# Mutations in an antibody Fv against a gamma-butyrobetaine hydroxylase-like domain

The target was the gamma-butyrobetaine hydroxylase-like N-terminal domain-containing protein from Actinomycetota.

Target sequence: MSPSASERQPDVTDITIERATMELRLEFDDGLSGTIGLTELRLNCPCATCRAARQAGRAPWPTSNSQQTLELTDASLVGAWGLGITWNDGHATGIYPFASLHDWIRLGRPGFTPDSGLGN

Starting Fv, with each chain numbered sequentially: VH: QVQLVQSGAEVKKPGSSVKVSCKASGYTYAIADDSWVRQAPGQGLEYLGIIFYINGVINYNEKFKGRVTITADKSTSTAYMELSSLRSEDTAVYYCARREIPIIDDSKDTMVWGQGTMVTVSS VL: DVVMTQSPLSLPVTLGQPASISCRSSQSLLNDNGRTKLYWFQQRPGQSPRRLIYEGSNRDSGVPDRFSGSGSGTDFTLKISRVEAEDVGVYYCMQRLQITLTFGQGTKLEIK

Modelled complex:
């Protein structure tokens, strides 16, 4: 049944962040589940500044003033489509689309915006 | 802790429909879902469907997919389950159950059940 | 659909003695996050169900420590170390690996 076989885009059904293990855990309505490391989330932040840094061959983290271990300080839903994360380096501009996180887990590498030059 | 209060008992004729409400009050997390489950007298629990509030996704048990409709009114914090084309074997207590998940610190999700709504289908 | 099978279906127990309820699933309940999507519920007479155990072995808040869940893969056990009068009721296992939830048939626990 081709028209409905792919049907609607996979939707998230569970999101948990475990700061002790530095992991984001996700479950989707298509049965896919998986884990993404928080450091990998930060390094692959989809915001314009971080994309520009990666395109220029620079790591988006650490930023100039901090030698501290990366920590997530807050997370929130953005509409019905994304996860916003605030980091202890002051960075708070990254919004991770659930569709992109699904691709990331399915492919085993960052899957948002296939053209961004994330180096994966 | 969230509390769920369901609408009162109903007596229905075969062929009609019933709409059961489930109103949430108290603290709620951003990630939540409501499941609908029924229990015929002296029998076990049977899943009807689920609504995920993060994105509005609804799944129905295929056994009931032609007859069950789940909706929600966010302004009143109320979910609804409607069962159409009622038969005598639909006589059961109907429950809603809410699962809520905090996003950070992997705090334990919570689950609470409504008090149940008895639906009796008789000629 | 994942089929959940409980045994025994009726469990008479002497007050103060242990009780053990078995649940078997038709497929592994371990997801790719390493979470076991198996849950135990208690339904006391005339009441709504109450979740006791989530993800195989974790007790919900307010559940006495005499309740424990164990098992992995397809075979799971709920144990009550010392049955009390308030434990009378029906116990269900449930899977949440698939979005379509399925329950075991229930185990009725009674005091002899």

All structures and binding outcomes described here were predicted by computation, and none was measured.

## Heavy CDR3 and light CDR1

Round 1 tested heavy Ile104→Pro. The isoleucine, in CDR3, rested against target Arg19, Leu72, Asp74 and Ala75. The variant's predicted affinity for the target decreased sharply, and the starting design remained the parent. No reliable complex could be modelled. Proline may have both removed hydrophobic contact and distorted the loop, whose flanking residues formed backbone hydrogen bonds with target Ile17.

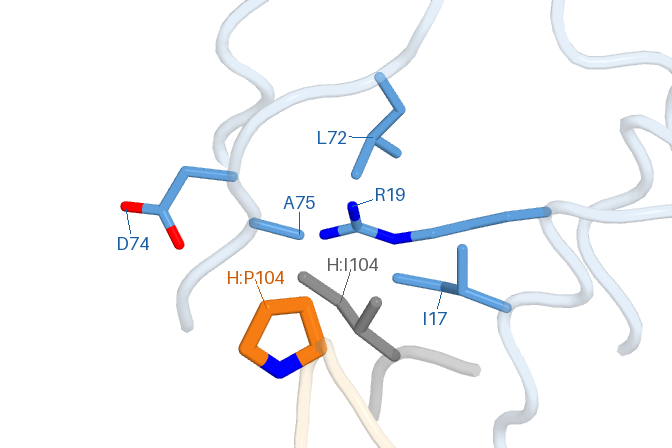
Heavy Ile104→Pro is shown with the old side chain in gray, the new one in orange, and target Ile17, Arg19, Leu72, Asp74 and Ala75 in blue. Throughout, dashed lines are the polar contacts of just the one model drawn; the text goes by what most predictions agree on, which may be fewer bonds.

Round 2 combined heavy Ile101→Val/Asp105→Ser. Ile101 only grazed target Asp14, Ile15 and Thr16, while Asp105 paired its backbone with target Ile17 and formed a salt bridge with target Arg19. When binding was evaluated, the pair was predicted to help, and the variant became the parent. Val101 remained marginal, Ser105 kept the backbone pairing, and heavy Asp106 took over the bridge to Arg19. That arrangement may have suited the loop better, but this round could not assign the gain to either mutation.

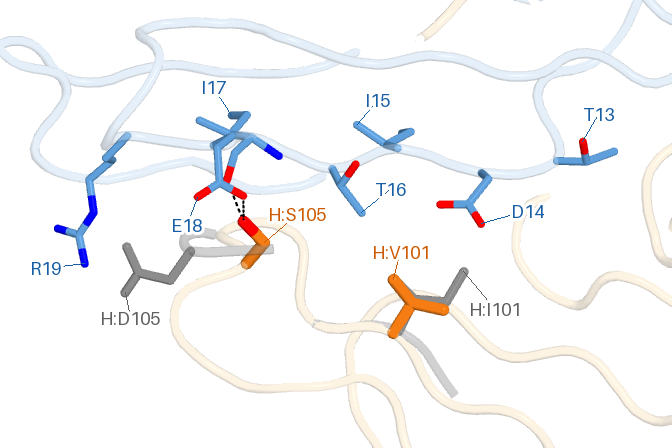
Heavy Ile101→Val/Asp105→Ser is shown beside the target segment from Thr13 to Arg19.

Round 3 introduced light Asp32→Gly in CDR1, where the aspartate's backbone was hydrogen-bonded to target Ser33. In silico, the mutation raised affinity for the target, and it was carried forward. Glycine preserved the bond, which required no side chain. The gain may have come from greater backbone freedom, or from removing a negative charge from a loop that faced target Glu27.

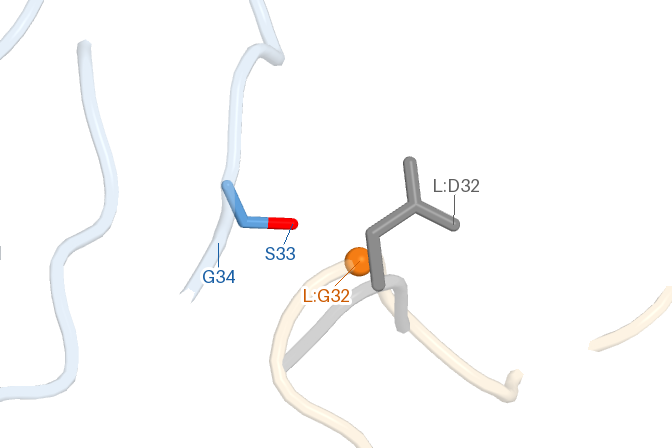
Light Asp32→Gly is shown with target Ser33 and Gly34.

## Heavy CDR2 and light CDR1

Round 4 tested heavy Val57→Ile at a CDR2 position that lay against target Asp11. The variant was predicted to be about as good a binder as the parent, which was retained. Isoleucine kept that contact and also reached target Asp29. Extra hydrocarbon probably offered little beside these acidic loop residues.

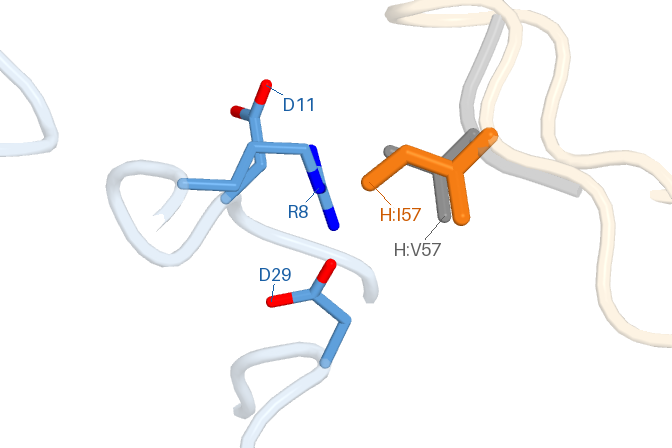
Heavy Val57→Ile is shown with target Arg8, Asp11 and Asp29.

Round 5 examined heavy Ile54→Tyr. In the parent, the isoleucine met the hydrophobic side chains of target Leu77 and Phe98. Computed affinity fell steeply, and Ile54 was kept. Tyrosine maintained those contacts, reached target Val12 and Ala80, and hydrogen-bonded to the Val12 backbone. Although other contacts also formed, heavy Asn55 lost its own bond to that backbone and heavy Asp106 lost its bridge to target Arg19. The larger ring probably fitted only by shifting the rest of the interface.

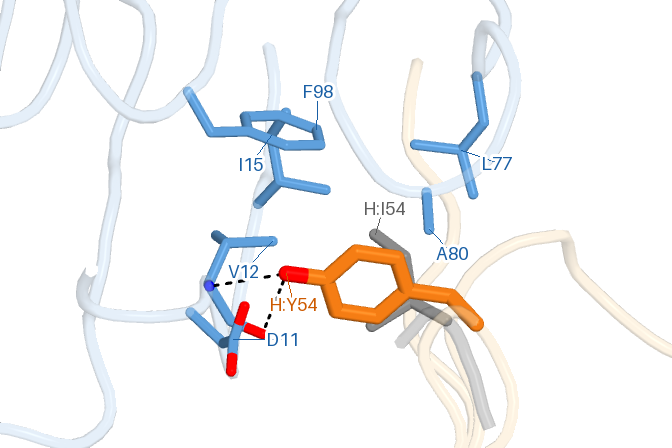
Heavy Ile54→Tyr is shown with target Val12, Ile15, Leu77, Ala80 and Phe98.

Round 6 made light Gly32→Pro, replacing the glycine whose backbone bonded to target Ser33. On evaluation, the mutation badly hurt modelled binding and was discarded. Proline scarcely reached Ser33, and its neighbors changed partners: light Asn31 moved its hydrogen bond from target Glu27 to Ser33, while light Asn33 left the target Leu26 backbone for Glu27. Proline's rigid ring and missing amide hydrogen probably prevented the local geometry that aspartate and glycine had both allowed.

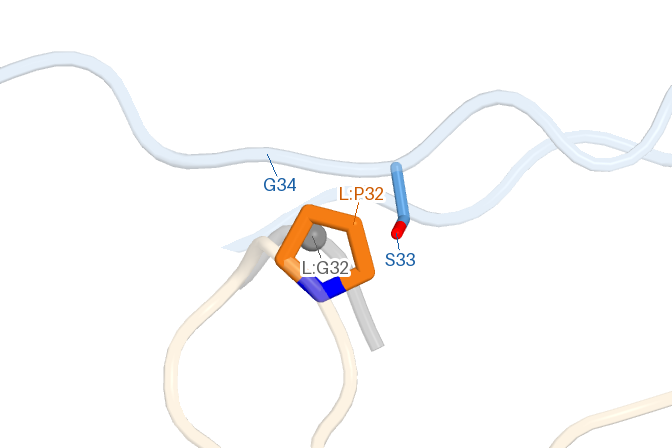
Light Gly32→Pro is shown with target Ser33 and Gly34.

Round 7 tested heavy Asn55→Leu. The asparagine was hydrogen-bonded to the backbone of target Val12. In silico, the mutation lowered affinity greatly, so Asn55 stayed. Leucine lay against target Gln9 and Asp11 and bonded to Asp11 through its backbone. Some packing was gained nearby, but heavy Ile54 left target Phe98, and both the packing of heavy Ile103 and the backbone bond of heavy Ser105 with target Ile17 were lost. The asparagine amide may have held the antibody in register along the target strand.

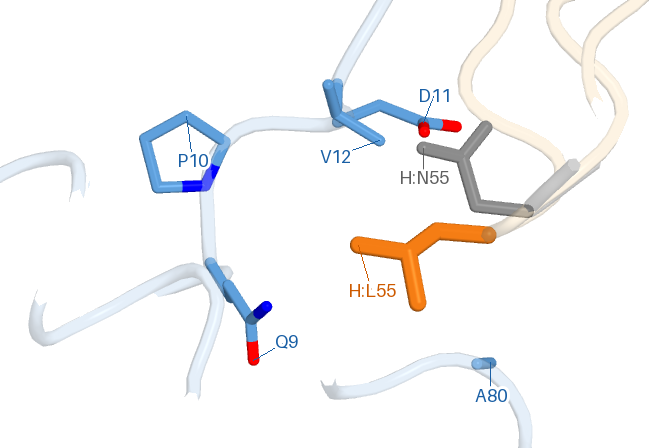
Heavy Asn55→Leu is shown with target Gln9, Pro10, Asp11, Val12 and Ala80.

## Contacts with the target's acidic residues

Round 8 combined heavy Val57→Lys/Arg99→Gly. Val57 touched target Asp11, and Arg99, in CDR3, formed a salt bridge with target Asp14. The variant was predicted to be a far worse binder than the parent and was dropped. Lys57 formed a salt bridge with target Asp29, whereas Gly99 had no lasting contact. The new bridge may not have compensated for the lost one, although the effects of the mutations were not separated.

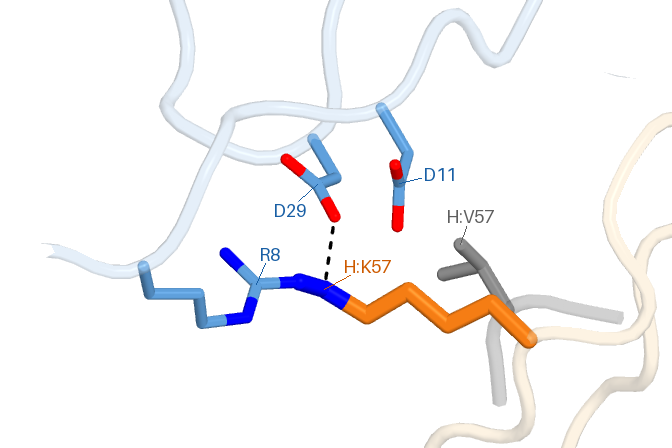
Heavy Val57→Lys is shown with target Arg8, Asp11 and Asp29.

Round 9 introduced light Asn31→Leu. The asparagine hydrogen-bonded to target Glu27 and sat against target Ser33. Predicted affinity decreased markedly, and the parent was unchanged. Leucine touched both residues, and light Asn33 picked up a hydrogen bond to Glu27. Placing a nonpolar side chain against that carboxylate, where an amide had been, was the likely cost.

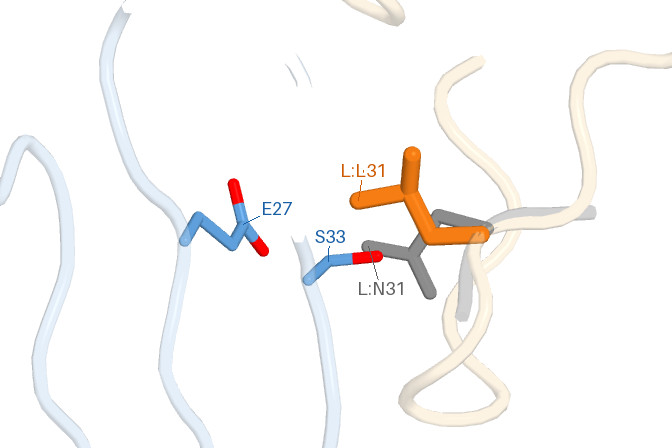
Light Asn31→Leu is shown with target Glu27 and Ser33.

Round 10 tested heavy Arg99→Asn alone, replacing the salt-bridge partner of target Asp14. The mutation hurt predicted binding and was not adopted. Asparagine made no persistent contact with the target. Being short and neutral, it presumably lacked both the reach and the charge needed to engage Asp14.

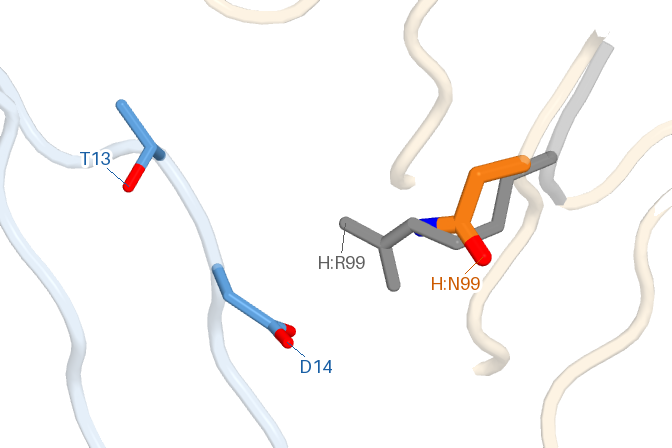
Heavy Arg99→Asn is shown with target Thr13 and Asp14.

Round 11 combined heavy Arg99→Ser/light Asn31→Pro. The arginine paired with target Asp14, and the asparagine contacted target Glu27 and Ser33. In silico, the pair lowered affinity severely, and it was rejected. The variant could not be placed on the target with confidence, so its contacts were unknown. Removing polar interactions from both chains was a plausible cause, but the share of each mutation remained unresolved.

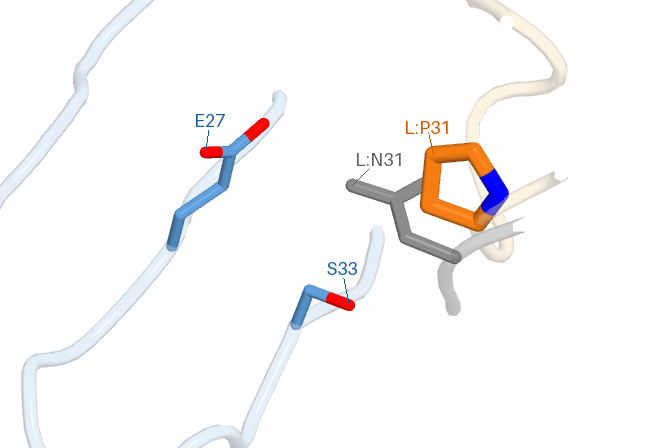
Light Asn31→Pro is shown with target Glu27 and Ser33, with the variant superimposed on the parent's pose.

Round 12 examined light Asn31→His, again replacing the amide beside target Glu27 and Ser33. The variant was modelled as a much weaker binder than the parent, and Asn31 was retained. No dependable binding pose emerged. Because histidine can form hydrogen bonds, the result suggested that polarity alone was insufficient and that asparagine's compact shape also mattered.

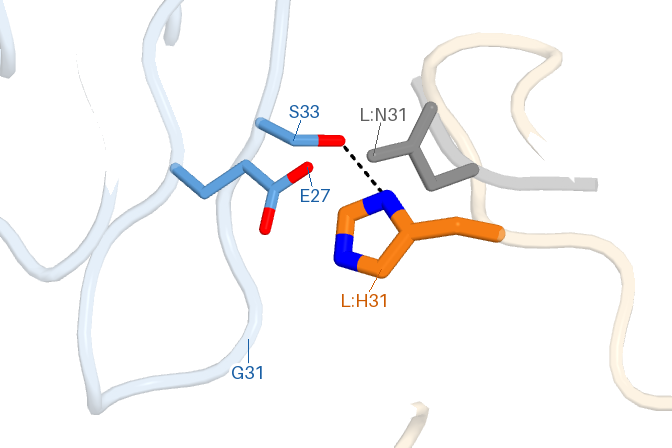
Light Asn31→His is shown with target Glu27, Gly31 and Ser33.

## The heavy chain along the target strand from Thr13 to Glu18

Round 13 tested heavy Val101→Lys. The valine made only glancing contact with target Asp14, Ile15 and Thr16. The variant's predicted affinity increased, and it became the parent. Lysine formed a salt bridge with Asp14 and hydrogen bonds with Thr16 and the Ile15 backbone. Elsewhere, heavy Ile104 gained contact with target Ile17 and light Asn33 bonded to the backbones of target Gly34 and Thr35, while heavy Asp106 lost its bridge to target Arg19. The long, positively charged side chain probably engaged polar groups that neither valine nor isoleucine could use.

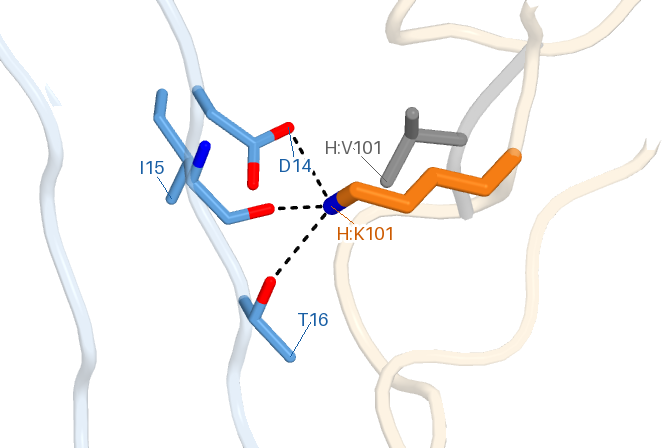
Heavy Val101→Lys is shown with target Asp14, Ile15 and Thr16.

Round 14 combined heavy Phe52→Arg/Asp106→Thr. Phe52, in CDR2, rested on target Thr13, and Asp106 now only brushed target Glu18 and Arg25. When evaluated, the pair greatly hurt computed binding, and neither mutation was kept. Arg52 still met Thr13, and Thr106 stayed as peripheral as the aspartate, so the contacts did not explain the loss or identify the mutation responsible.

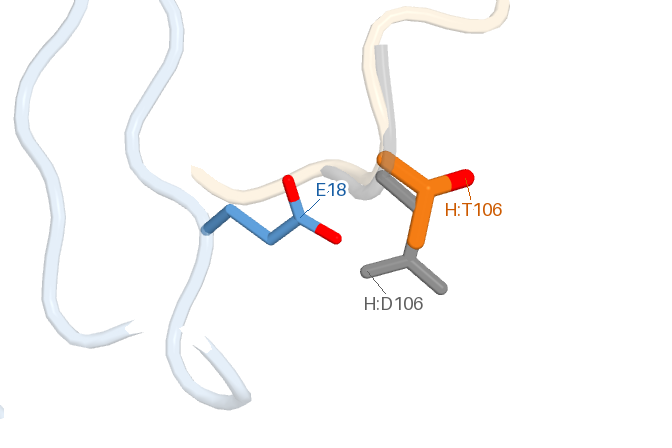
Heavy Asp106→Thr is shown with target Glu18.

Round 15 made heavy Ser105→Asp, restoring the starting residue. The serine's backbone was paired with that of target Ile17. In silico, the mutation left affinity essentially unaltered, and Ser105 was retained. Aspartate now only skimmed Ile17 and did not recover its bridge to target Arg19, while heavy Lys101 gained packing against target Asp14. The choice between serine and aspartate appeared to matter little in this parent.

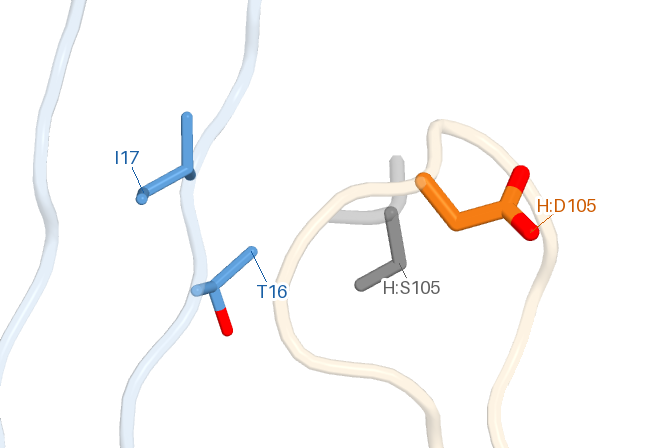
Heavy Ser105→Asp is shown with target Thr16 and Ile17.

## The whole interface

The best design was the round 13 variant, which differed from the start by heavy Ile101→Lys/Asp105→Ser and light Asp32→Gly. It was predicted to bind far better than the starting Fv, and its interface was modelled with confidence.

Final Fv: VH: QVQLVQSGAEVKKPGSSVKVSCKASGYTYAIADDSWVRQAPGQGLEYLGIIFYINGVINYNEKFKGRVTITADKSTSTAYMELSSLRSEDTAVYYCARREKPIISDSKDTMVWGQGTMVTVSS VL: DVVMTQSPLSLPVTLGQPASISCRSSQSLLNGNGRTKLYWFQQRPGQSPRRLIYEGSNRDSGVPDRFSGSGSGTDFTLKISRVEAEDVGVYYCMQRLQITLTFGQGTKLEIK

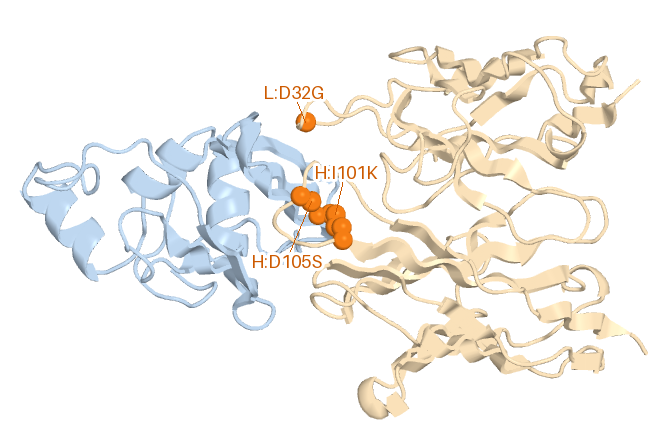
The final complex is shown with the target in pale blue, the Fv in pale orange, and side chains that differ from the start as orange spheres.

The predictions favored a heavy CDR3 that followed the target strand and presented long, positive side chains, Arg99 and Lys101, to target Asp14. The backbones of heavy residues 103 and 105 paired with target Ile17, while heavy Ile103 and Ile104 covered a largely hydrophobic surface that included target Leu72, Ala75 and Leu77. In heavy CDR2, the preferred residues were a moderately sized aliphatic Ile54 against target Leu77 and a polar Asn55 at the target Val12 backbone. In light CDR1, they were a compact Asn31 and a flexible Gly32 beside target Ser33. Light Asn33, bonded to the target backbone, and light Lys37, paired with target Glu27, also lay in the interface but were never varied.

The predictions tolerated isoleucine at heavy 57 and aspartate at heavy 105. They disfavored proline at heavy 104 or light 32, a bulky tyrosine at heavy 54, leucine at heavy 55, leucine or histidine at light 31, and loss of the charge at heavy 99. New local contacts were no guarantee of better predicted binding, particularly when they came at the expense of hydrogen bonds to the target's backbone.